Side-chain swaps in an antibody Fv against a Pseudomonas carrier domain-containing protein

The starting design was an antibody Fv modeled against a carrier domain-containing protein from Pseudomonas, sitting across a patch of helices and loops mostly by way of its heavy chain.

Target: MSNTDRLIKVFSTTVGRELNREELTGGNLISSLGLNSIDALQLLIQVETEFGFNIEDEELSIDLVDSLERLETFVAGKQPVRTA

Starting design: VH: QVQLVQSGAEVKKPGASVKVSCKAFGYSFLYNPIHWVRQAPGQGLEWVGWILPYDGRTNYAQKFQGRVTMTRDTSISTAYMELSRLRSDDTAVYYCARFKLGRKFKAIWGQGTMVTVSS VL: DIQMTQSPSSVSASVGDRVTIACRASESIGNSLNWYQQRPGKAPQLLIYAASNLQSGVPSRFSGSGSGTDFTLTINSLQPEDFATYYCQQSNILTTTFGGGTKLEIK

Here is the predicted structure of the unmutated complex.
Amino acid sequence: MSNTDRLIKVFSTTVGRELNREELTGGNLISSLGLNSIDALQLLIQVETEFGFNIEDEELSIDLVDSLERLETFVAGKQPVRTA
Amino acid sequence: QVQLVQSGAEVKKPGASVKVSCKAFGYSFLYNPIHWVRQAPGQGLEWVGWILPYDGRTNYAQKFQGRVTMTRDTSISTAYMELSRLRSDDTAVYYCARFKLGRKFKAIWGQGTMVTVSS
Amino acid sequence: DIQMTQSPSSVSASVGDRVTIACRASESIGNSLNWYQQRPGKAPQLLIYAASNLQSGVPSRFSGSGSGTDFTLTINSLQPEDFATYYCQQSNILTTTFGGGTKLEIK
């Protein structure tokens, strides 16, 4: 599964229904999915579990879950560097 | 280095209020709830509640509903707990703490603030 | 709210003894159980997180086990510095709950 597919699964689990990529396009996901600030923190914890890394203190931001693209970039940055 | 530094000891009379501060250093203050936990002399740890500095959202233990108010000032990375209508059984050390959930749980505790309520 | 029941409330033991402390949750908490050591006049210190993982710097004579509702802290071969009070803690995003504590005293 792609990182994107795995992230859509994490969002779907948090919201309690199956989501598609179109529903997660654009910003303001916290608002558009009806999440409060604590739901957003819980979602970040689930991302850690799904991808097997720790979010460091200096990286932690609720804004990470407000955009699928931003979260995709963040997750990609946690993976081993690929040779060009 | 990550640490929480609390205000000094307080002596109060029954019926008064107390406001304890907790200043955070070395981490993202906004996105980590600050918990308050108290301990009466010779007794166990008792959770009071938390505040999320990002938006000021709080959650209080049922026992303290109506008497506790938690606030924060994000410009100085400081959280506050105010307890009103004090009585002698509110005498305790009040700790602030950060409990970071995730794959690796982390805990940082303040040094504690002794609040003594006596006539 | 989740209730945490800790037993015994106190233990009298000698240096070199093996001590077991129990913690029970009122509902399943998976492995979301932490153990603390507290010395008089000091804030609690994290010993074990996620039921069985030793915090950095904690001696290997400490171990934790369990999942679901029943959890155990074991101290093998007690040392003089181990005489303190021990607390279990359940914490999720909404609330945290501590056990009543176990005071470990020198016999």

Numbering runs sequentially along each chain. In CDR-H1, heavy Tyr27 lay against target Asp57, heavy Tyr31 covered target Leu60, Ser61 and Ile62, and heavy Pro33 met target Leu41. CDR-H2 contacted target Asn36, Ser37, Ile38, Leu41 and Ile62. In CDR-H3, heavy Arg98 and Lys100 formed salt bridges with target Asp57, heavy Leu101 rested on target Ile45, and heavy Arg103 lay around target Glu48. Light Ile93 touched target Ile38.

All structures and binding effects here were computed, and none was tested experimentally. Each mutant was made from the working design, meaning the best one so far, and compared with it.

With heavy Asn32 to His, predicted binding surpassed that of the starting design. The asparagine in CDR-H1 had only grazed target Leu60, whereas histidine packed against it and hydrogen-bonded to target Asp57. A ring with polar nitrogens plausibly suited a spot where a hydrophobic side chain neighbors an acid. This mutant became the working design.

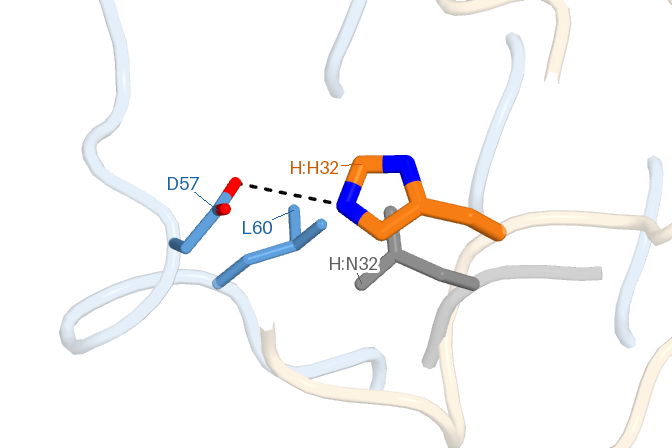
Heavy Asn32 to His, with the old side chain in gray, the new one in orange, and target Asp57 and Leu60 in blue. Each close-up shows one of several predicted models, with close polar atoms joined by dashes; the text follows the consensus of the predictions, so the two can differ.

Modeling suggested that swapping heavy Tyr31 to Leu cost the binder affinity. Leucine still reached target Leu60, Ser61 and Ile62, while target Leu41 traded heavy Leu52 for light Ile93. With the partners of heavy position 31 unchanged, the contacts gave no clear cause, though a flat ring may cover that stretch better than a branched chain. Tyrosine stayed.

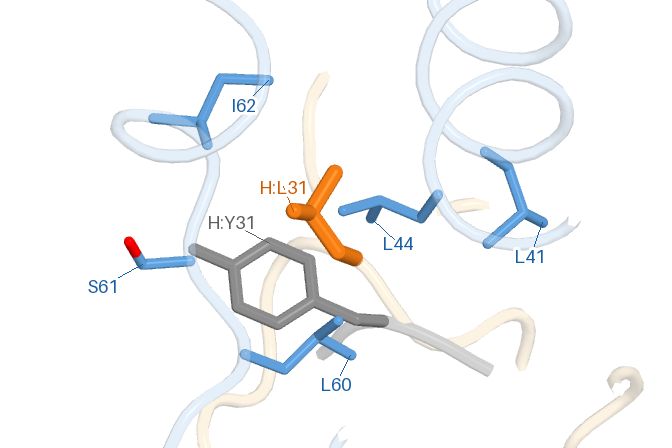
Heavy Tyr31 to Leu, with target Leu41, Leu44, Leu60, Ser61 and Ile62.

The heavy Tyr31 to Arg mutant was expected to bind far less avidly than the working design. Arginine kept target Leu60 but gave up Ser61 and Ile62, and heavy Tyr54 lost the contact it had been making with target Ser37. A flexible, charged side chain was probably a poor match for this largely nonpolar surface.

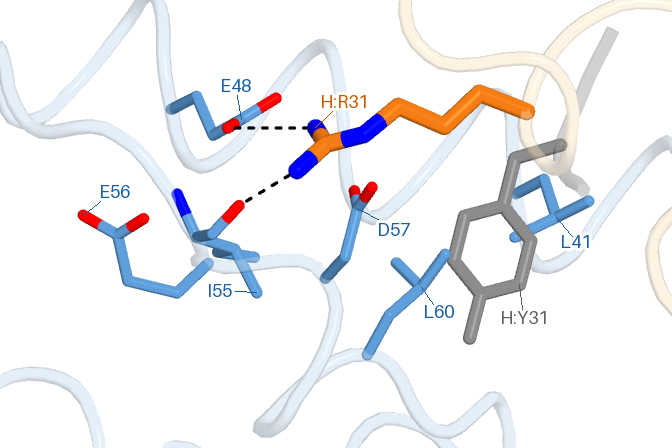
Heavy Tyr31 to Arg, with the old binder laid onto the new pose, near target Leu41, Glu48, Asp57 and Leu60.

For heavy Gly102 to Asn, computed binding resembled that of the working design. Glycine in CDR-H3 had scarcely reached target Ile45 and Glu48, while asparagine leaned on Glu48 and hydrogen-bonded to it. Heavy Ser28 gained hydrogen bonding to target Asp57, and heavy Lys104 met target Glu56. However, heavy Arg98 and Lys100 lost their salt bridges to target Asp57, and heavy Leu52 left target Leu41. The gains and losses may have canceled, and glycine was kept.

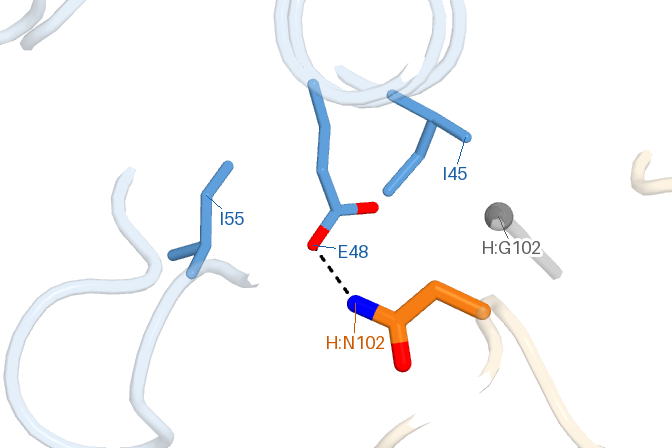
Heavy Gly102 to Asn, with target Ile45, Glu48 and Ile55.

On swapping heavy Leu101 to Arg, the binder lost a great deal of predicted affinity. Leucine had sat against Ile45 on a target helix, but the arginine could not be placed reliably, so there were no new contacts to interpret. One reasonable guess is that a charge was unwelcome where aliphatic side chains had met.

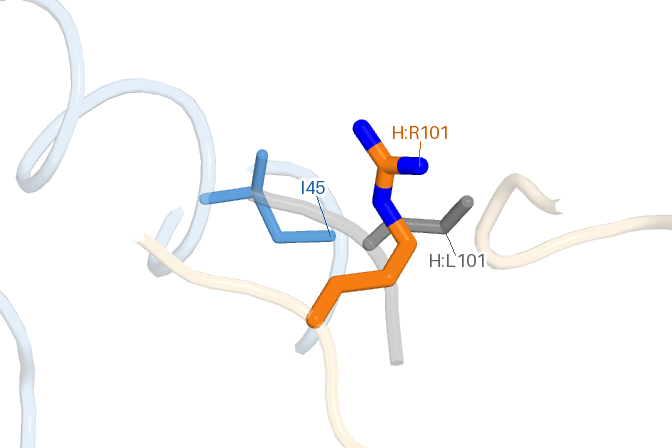
Heavy Leu101 to Arg, with target Ile45.

The heavy Tyr31 to Trp mutant was predicted to bind about as well as the working design. Tryptophan covered target Leu60, Ser61 and Ile62 as tyrosine had, although heavy Tyr54 slipped off target Ser37. Set beside leucine and arginine, this suggested that an aromatic face mattered more than the tyrosine hydroxyl. The bigger ring brought no clear advantage and was not carried forward.

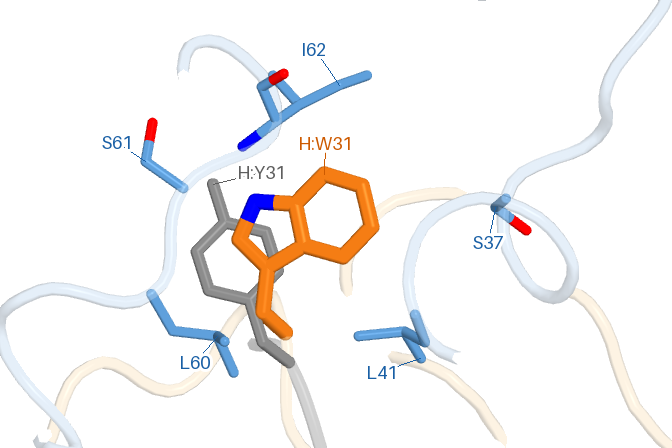
Heavy Tyr31 to Trp, with target Ser37, Leu41, Leu60, Ser61 and Ile62.

With heavy Tyr54 to Gly, modeled binding trailed far behind that of the working design. This CDR-H2 tyrosine had spanned target Ser37 and Ile62, and glycine made no lasting contact. Heavy Arg57 picked up target Ile38, apparently too little to replace the ring. Glycine may also have loosened the loop.

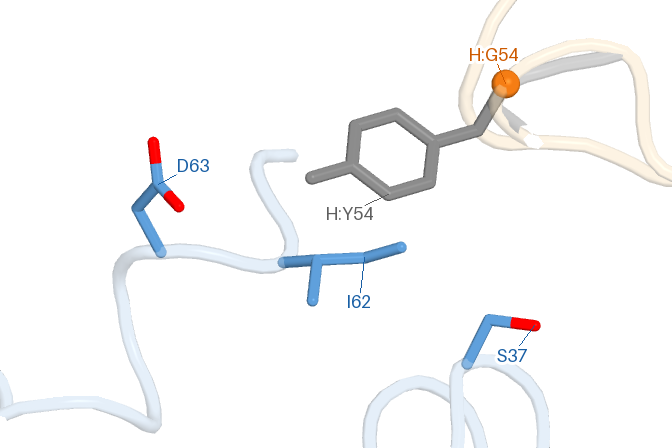
Heavy Tyr54 to Gly, with target Ser37, Ile62 and Asp63.

Modeling indicated that heavy Tyr54 to Ile lowered affinity. Isoleucine held on to target Ile62 but did not reach Ser37. Keeping some hydrophobic packing could explain why the penalty was milder than with glycine, but tyrosine remained in place.

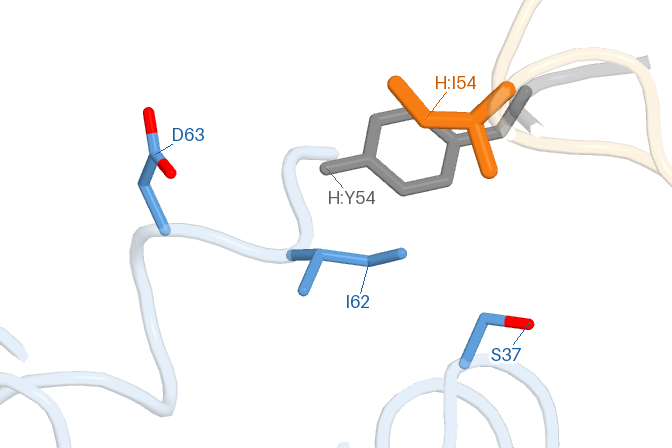
Heavy Tyr54 to Ile, with target Ser37, Ile62 and Asp63.

The heavy Arg57 to Met mutant was expected to bind more avidly than the working design. Arginine in CDR-H2 had contacted only target Asn36, and methionine kept that contact while adding target Ile38. An uncharged, flexible side chain probably fitted better beside this isoleucine, which heavy Trp50 and light Ile93 also touched. The swap joined heavy His32 in the working design.

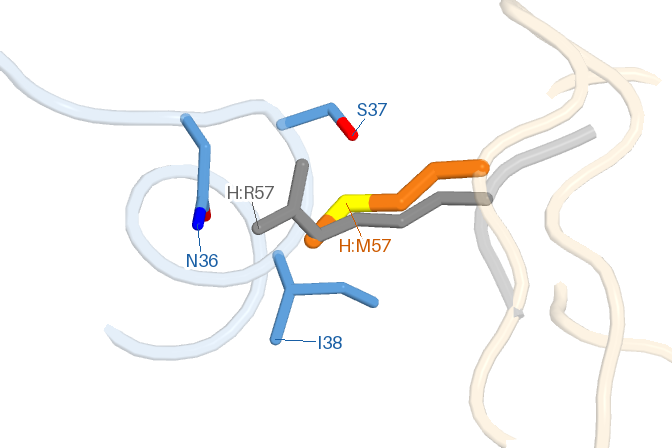
Heavy Arg57 to Met, with target Asn36, Ser37 and Ile38.

After heavy Lys100 to Arg, predicted binding was similar to that of the working design. Like lysine, arginine formed a salt bridge with target Asp57 and a hydrogen bond to the backbone of target Ile55. It added a salt bridge to target Glu48, while heavy His32 came off target Leu60. That loss, or the cost of stripping water from charged groups, may have offset the new pairing. Lysine was retained.

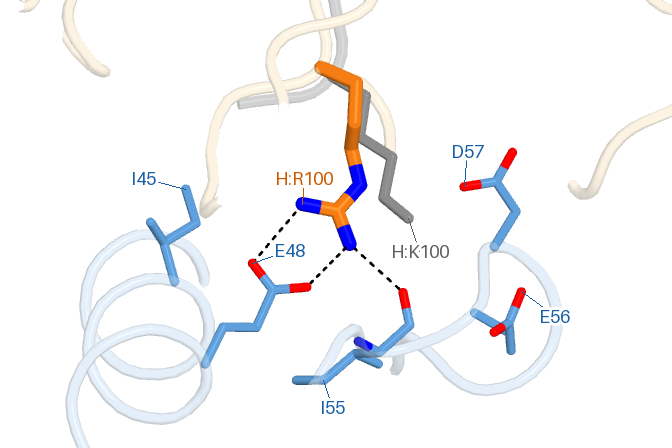
Heavy Lys100 to Arg, with target Ile45, Glu48, Ile55, Glu56 and Asp57.

Swapping light Ile93 to His reduced the modeled affinity. In the working design, this CDR-L3 isoleucine rested against target Ile38 and Gln42, whereas histidine merely brushed Gln42. Heavy Leu52 gained target Ile38 and heavy His32 hydrogen-bonded to the backbone of target Asp57, but these seemingly did not make up for the lost nonpolar packing. The swap was dropped.

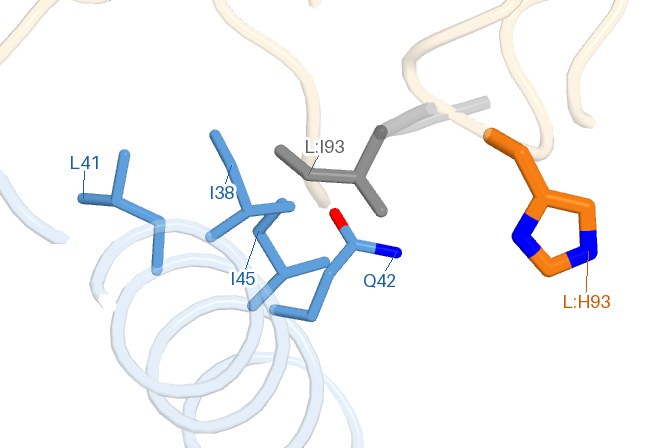
Light Ile93 to His, with target Ile38, Leu41, Gln42 and Ile45.

The heavy Lys104 to Tyr mutant was predicted to bind roughly as tightly as the working design. The CDR-H3 lysine had only skimmed target Asn54. Tyrosine settled against target Glu56, and heavy Leu101 gained target Leu41. The contacts did not explain why the added packing brought no benefit, and lysine stayed.

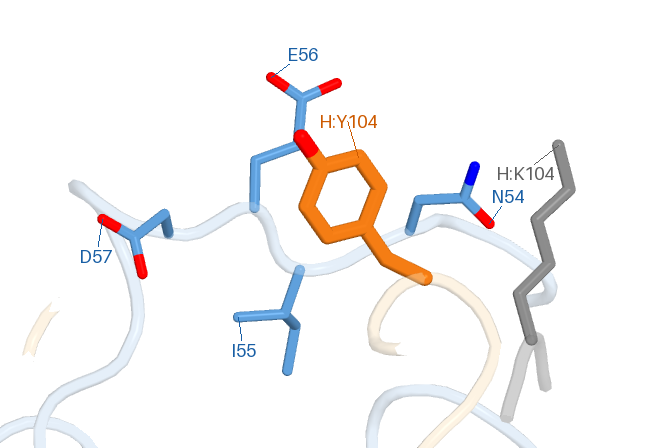
Heavy Lys104 to Tyr, with target Asn54, Ile55, Glu56 and Asp57.

For heavy Tyr31 to Met, computed binding fell short of the working design's. Methionine kept target Leu60 and Ile62 and exchanged Ser61 for Leu41, while heavy His32 lost target Leu60. As with leucine, hydrophobicity alone appeared to be no substitute for an aromatic ring.

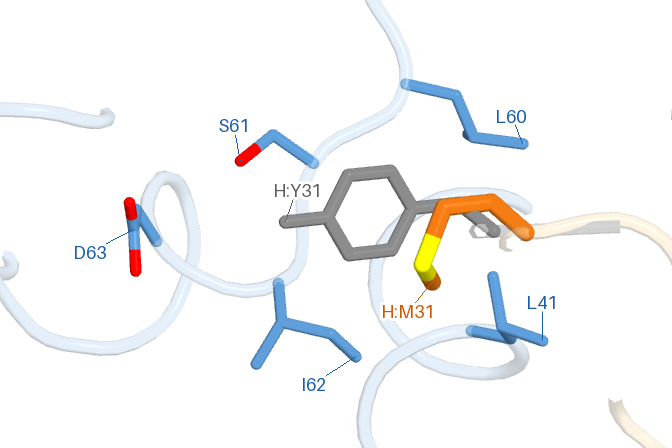
Heavy Tyr31 to Met, with target Leu41, Leu60, Ser61, Ile62 and Asp63.

Modeling suggested that with heavy Arg103 to Glu the binder retained its affinity. Arginine had lain across target Glu48, Gly52 and Phe53, hydrogen-bonding to target Asn54 and, through its own backbone, to Glu48. Glutamate made only glancing contact with target Glu48 and Asn54, while heavy Leu101 gained target Leu41. Either that packing compensated, or the arginine contributed less than its contacts implied. The swap was not adopted.

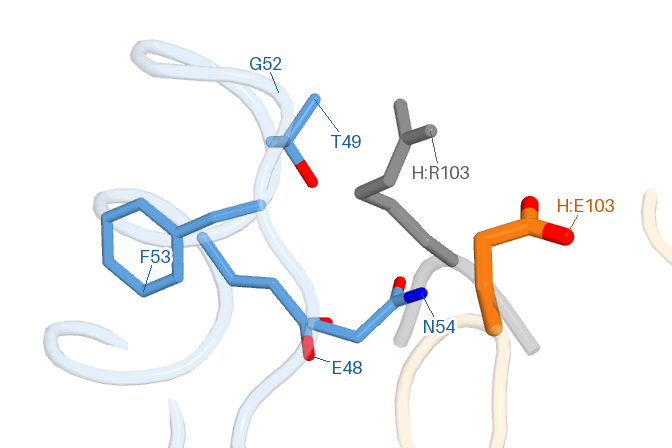
Heavy Arg103 to Glu, with target Glu48, Thr49, Gly52, Phe53 and Asn54.

The heavy Tyr54 to Asp mutant was expected to bind less avidly than the working design. Aspartate lost target Ser37 and hardly reached Ile62, although heavy His32 gained a hydrogen bond to the backbone of target Asp57. Like glycine and isoleucine, the short acid presumably could not fill the space the ring had occupied.

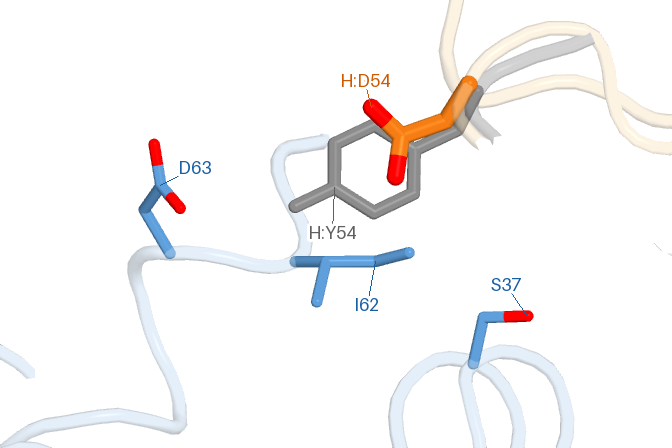
Heavy Tyr54 to Asp, with target Ser37, Ile62 and Asp63.

The best design overall carried heavy Asn32 to His and heavy Arg57 to Met, and its predicted binding was far better than that of the start.

Final design: VH: QVQLVQSGAEVKKPGASVKVSCKAFGYSFLYHPIHWVRQAPGQGLEWVGWILPYDGMTNYAQKFQGRVTMTRDTSISTAYMELSRLRSDDTAVYYCARFKLGRKFKAIWGQGTMVTVSS VL: DIQMTQSPSSVSASVGDRVTIACRASESIGNSLNWYQQRPGKAPQLLIYAASNLQSGVPSRFSGSGSGTDFTLTINSLQPEDFATYYCQQSNILTTTFGGGTKLEIK

Its interface was modeled with confidence. Heavy Met57 lay against target Asn36 and Ile38, and heavy His32 against target Leu60. The histidine's earlier hydrogen bond to target Asp57 did not appear in this model, so it is an uncertain explanation for that gain.

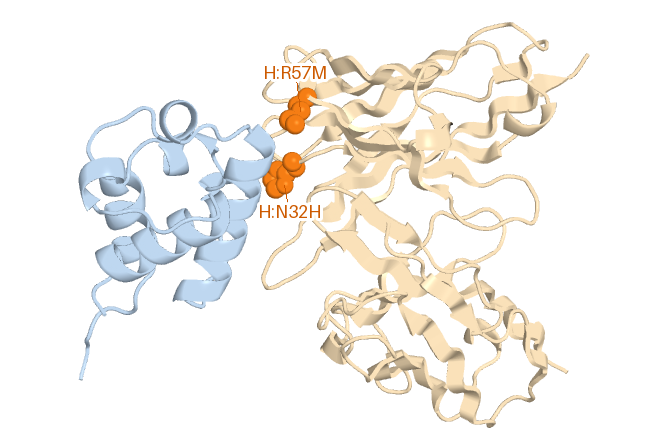
The whole final complex, with the target in pale blue, the binder in pale orange, and the side chains that differ from the start as orange spheres.

Taken together, the predictions favored well-shaped packing over the target's hydrophobic residues. That meant an aromatic ring at heavy 31 over target Leu60 through Ile62, histidine at heavy 32 beside target Leu60, and tyrosine at heavy 54 across target Ser37 and Ile62. They also favored nonpolar side chains at heavy 57 and light 93 around target Ile38, and leucine at heavy 101 against target Ile45. Heavy Pro33, Trp50, Leu52, Asp55 and Arg98 supported the interface but were never varied. Either lysine or arginine served at heavy 100 opposite target Asp57, and the swaps at heavy 102 through 104 made little difference. The models argued against removing the ring at heavy 31 or 54 and against histidine at light 93, and most strongly against arginine at heavy 31 or 101 and glycine at heavy 54.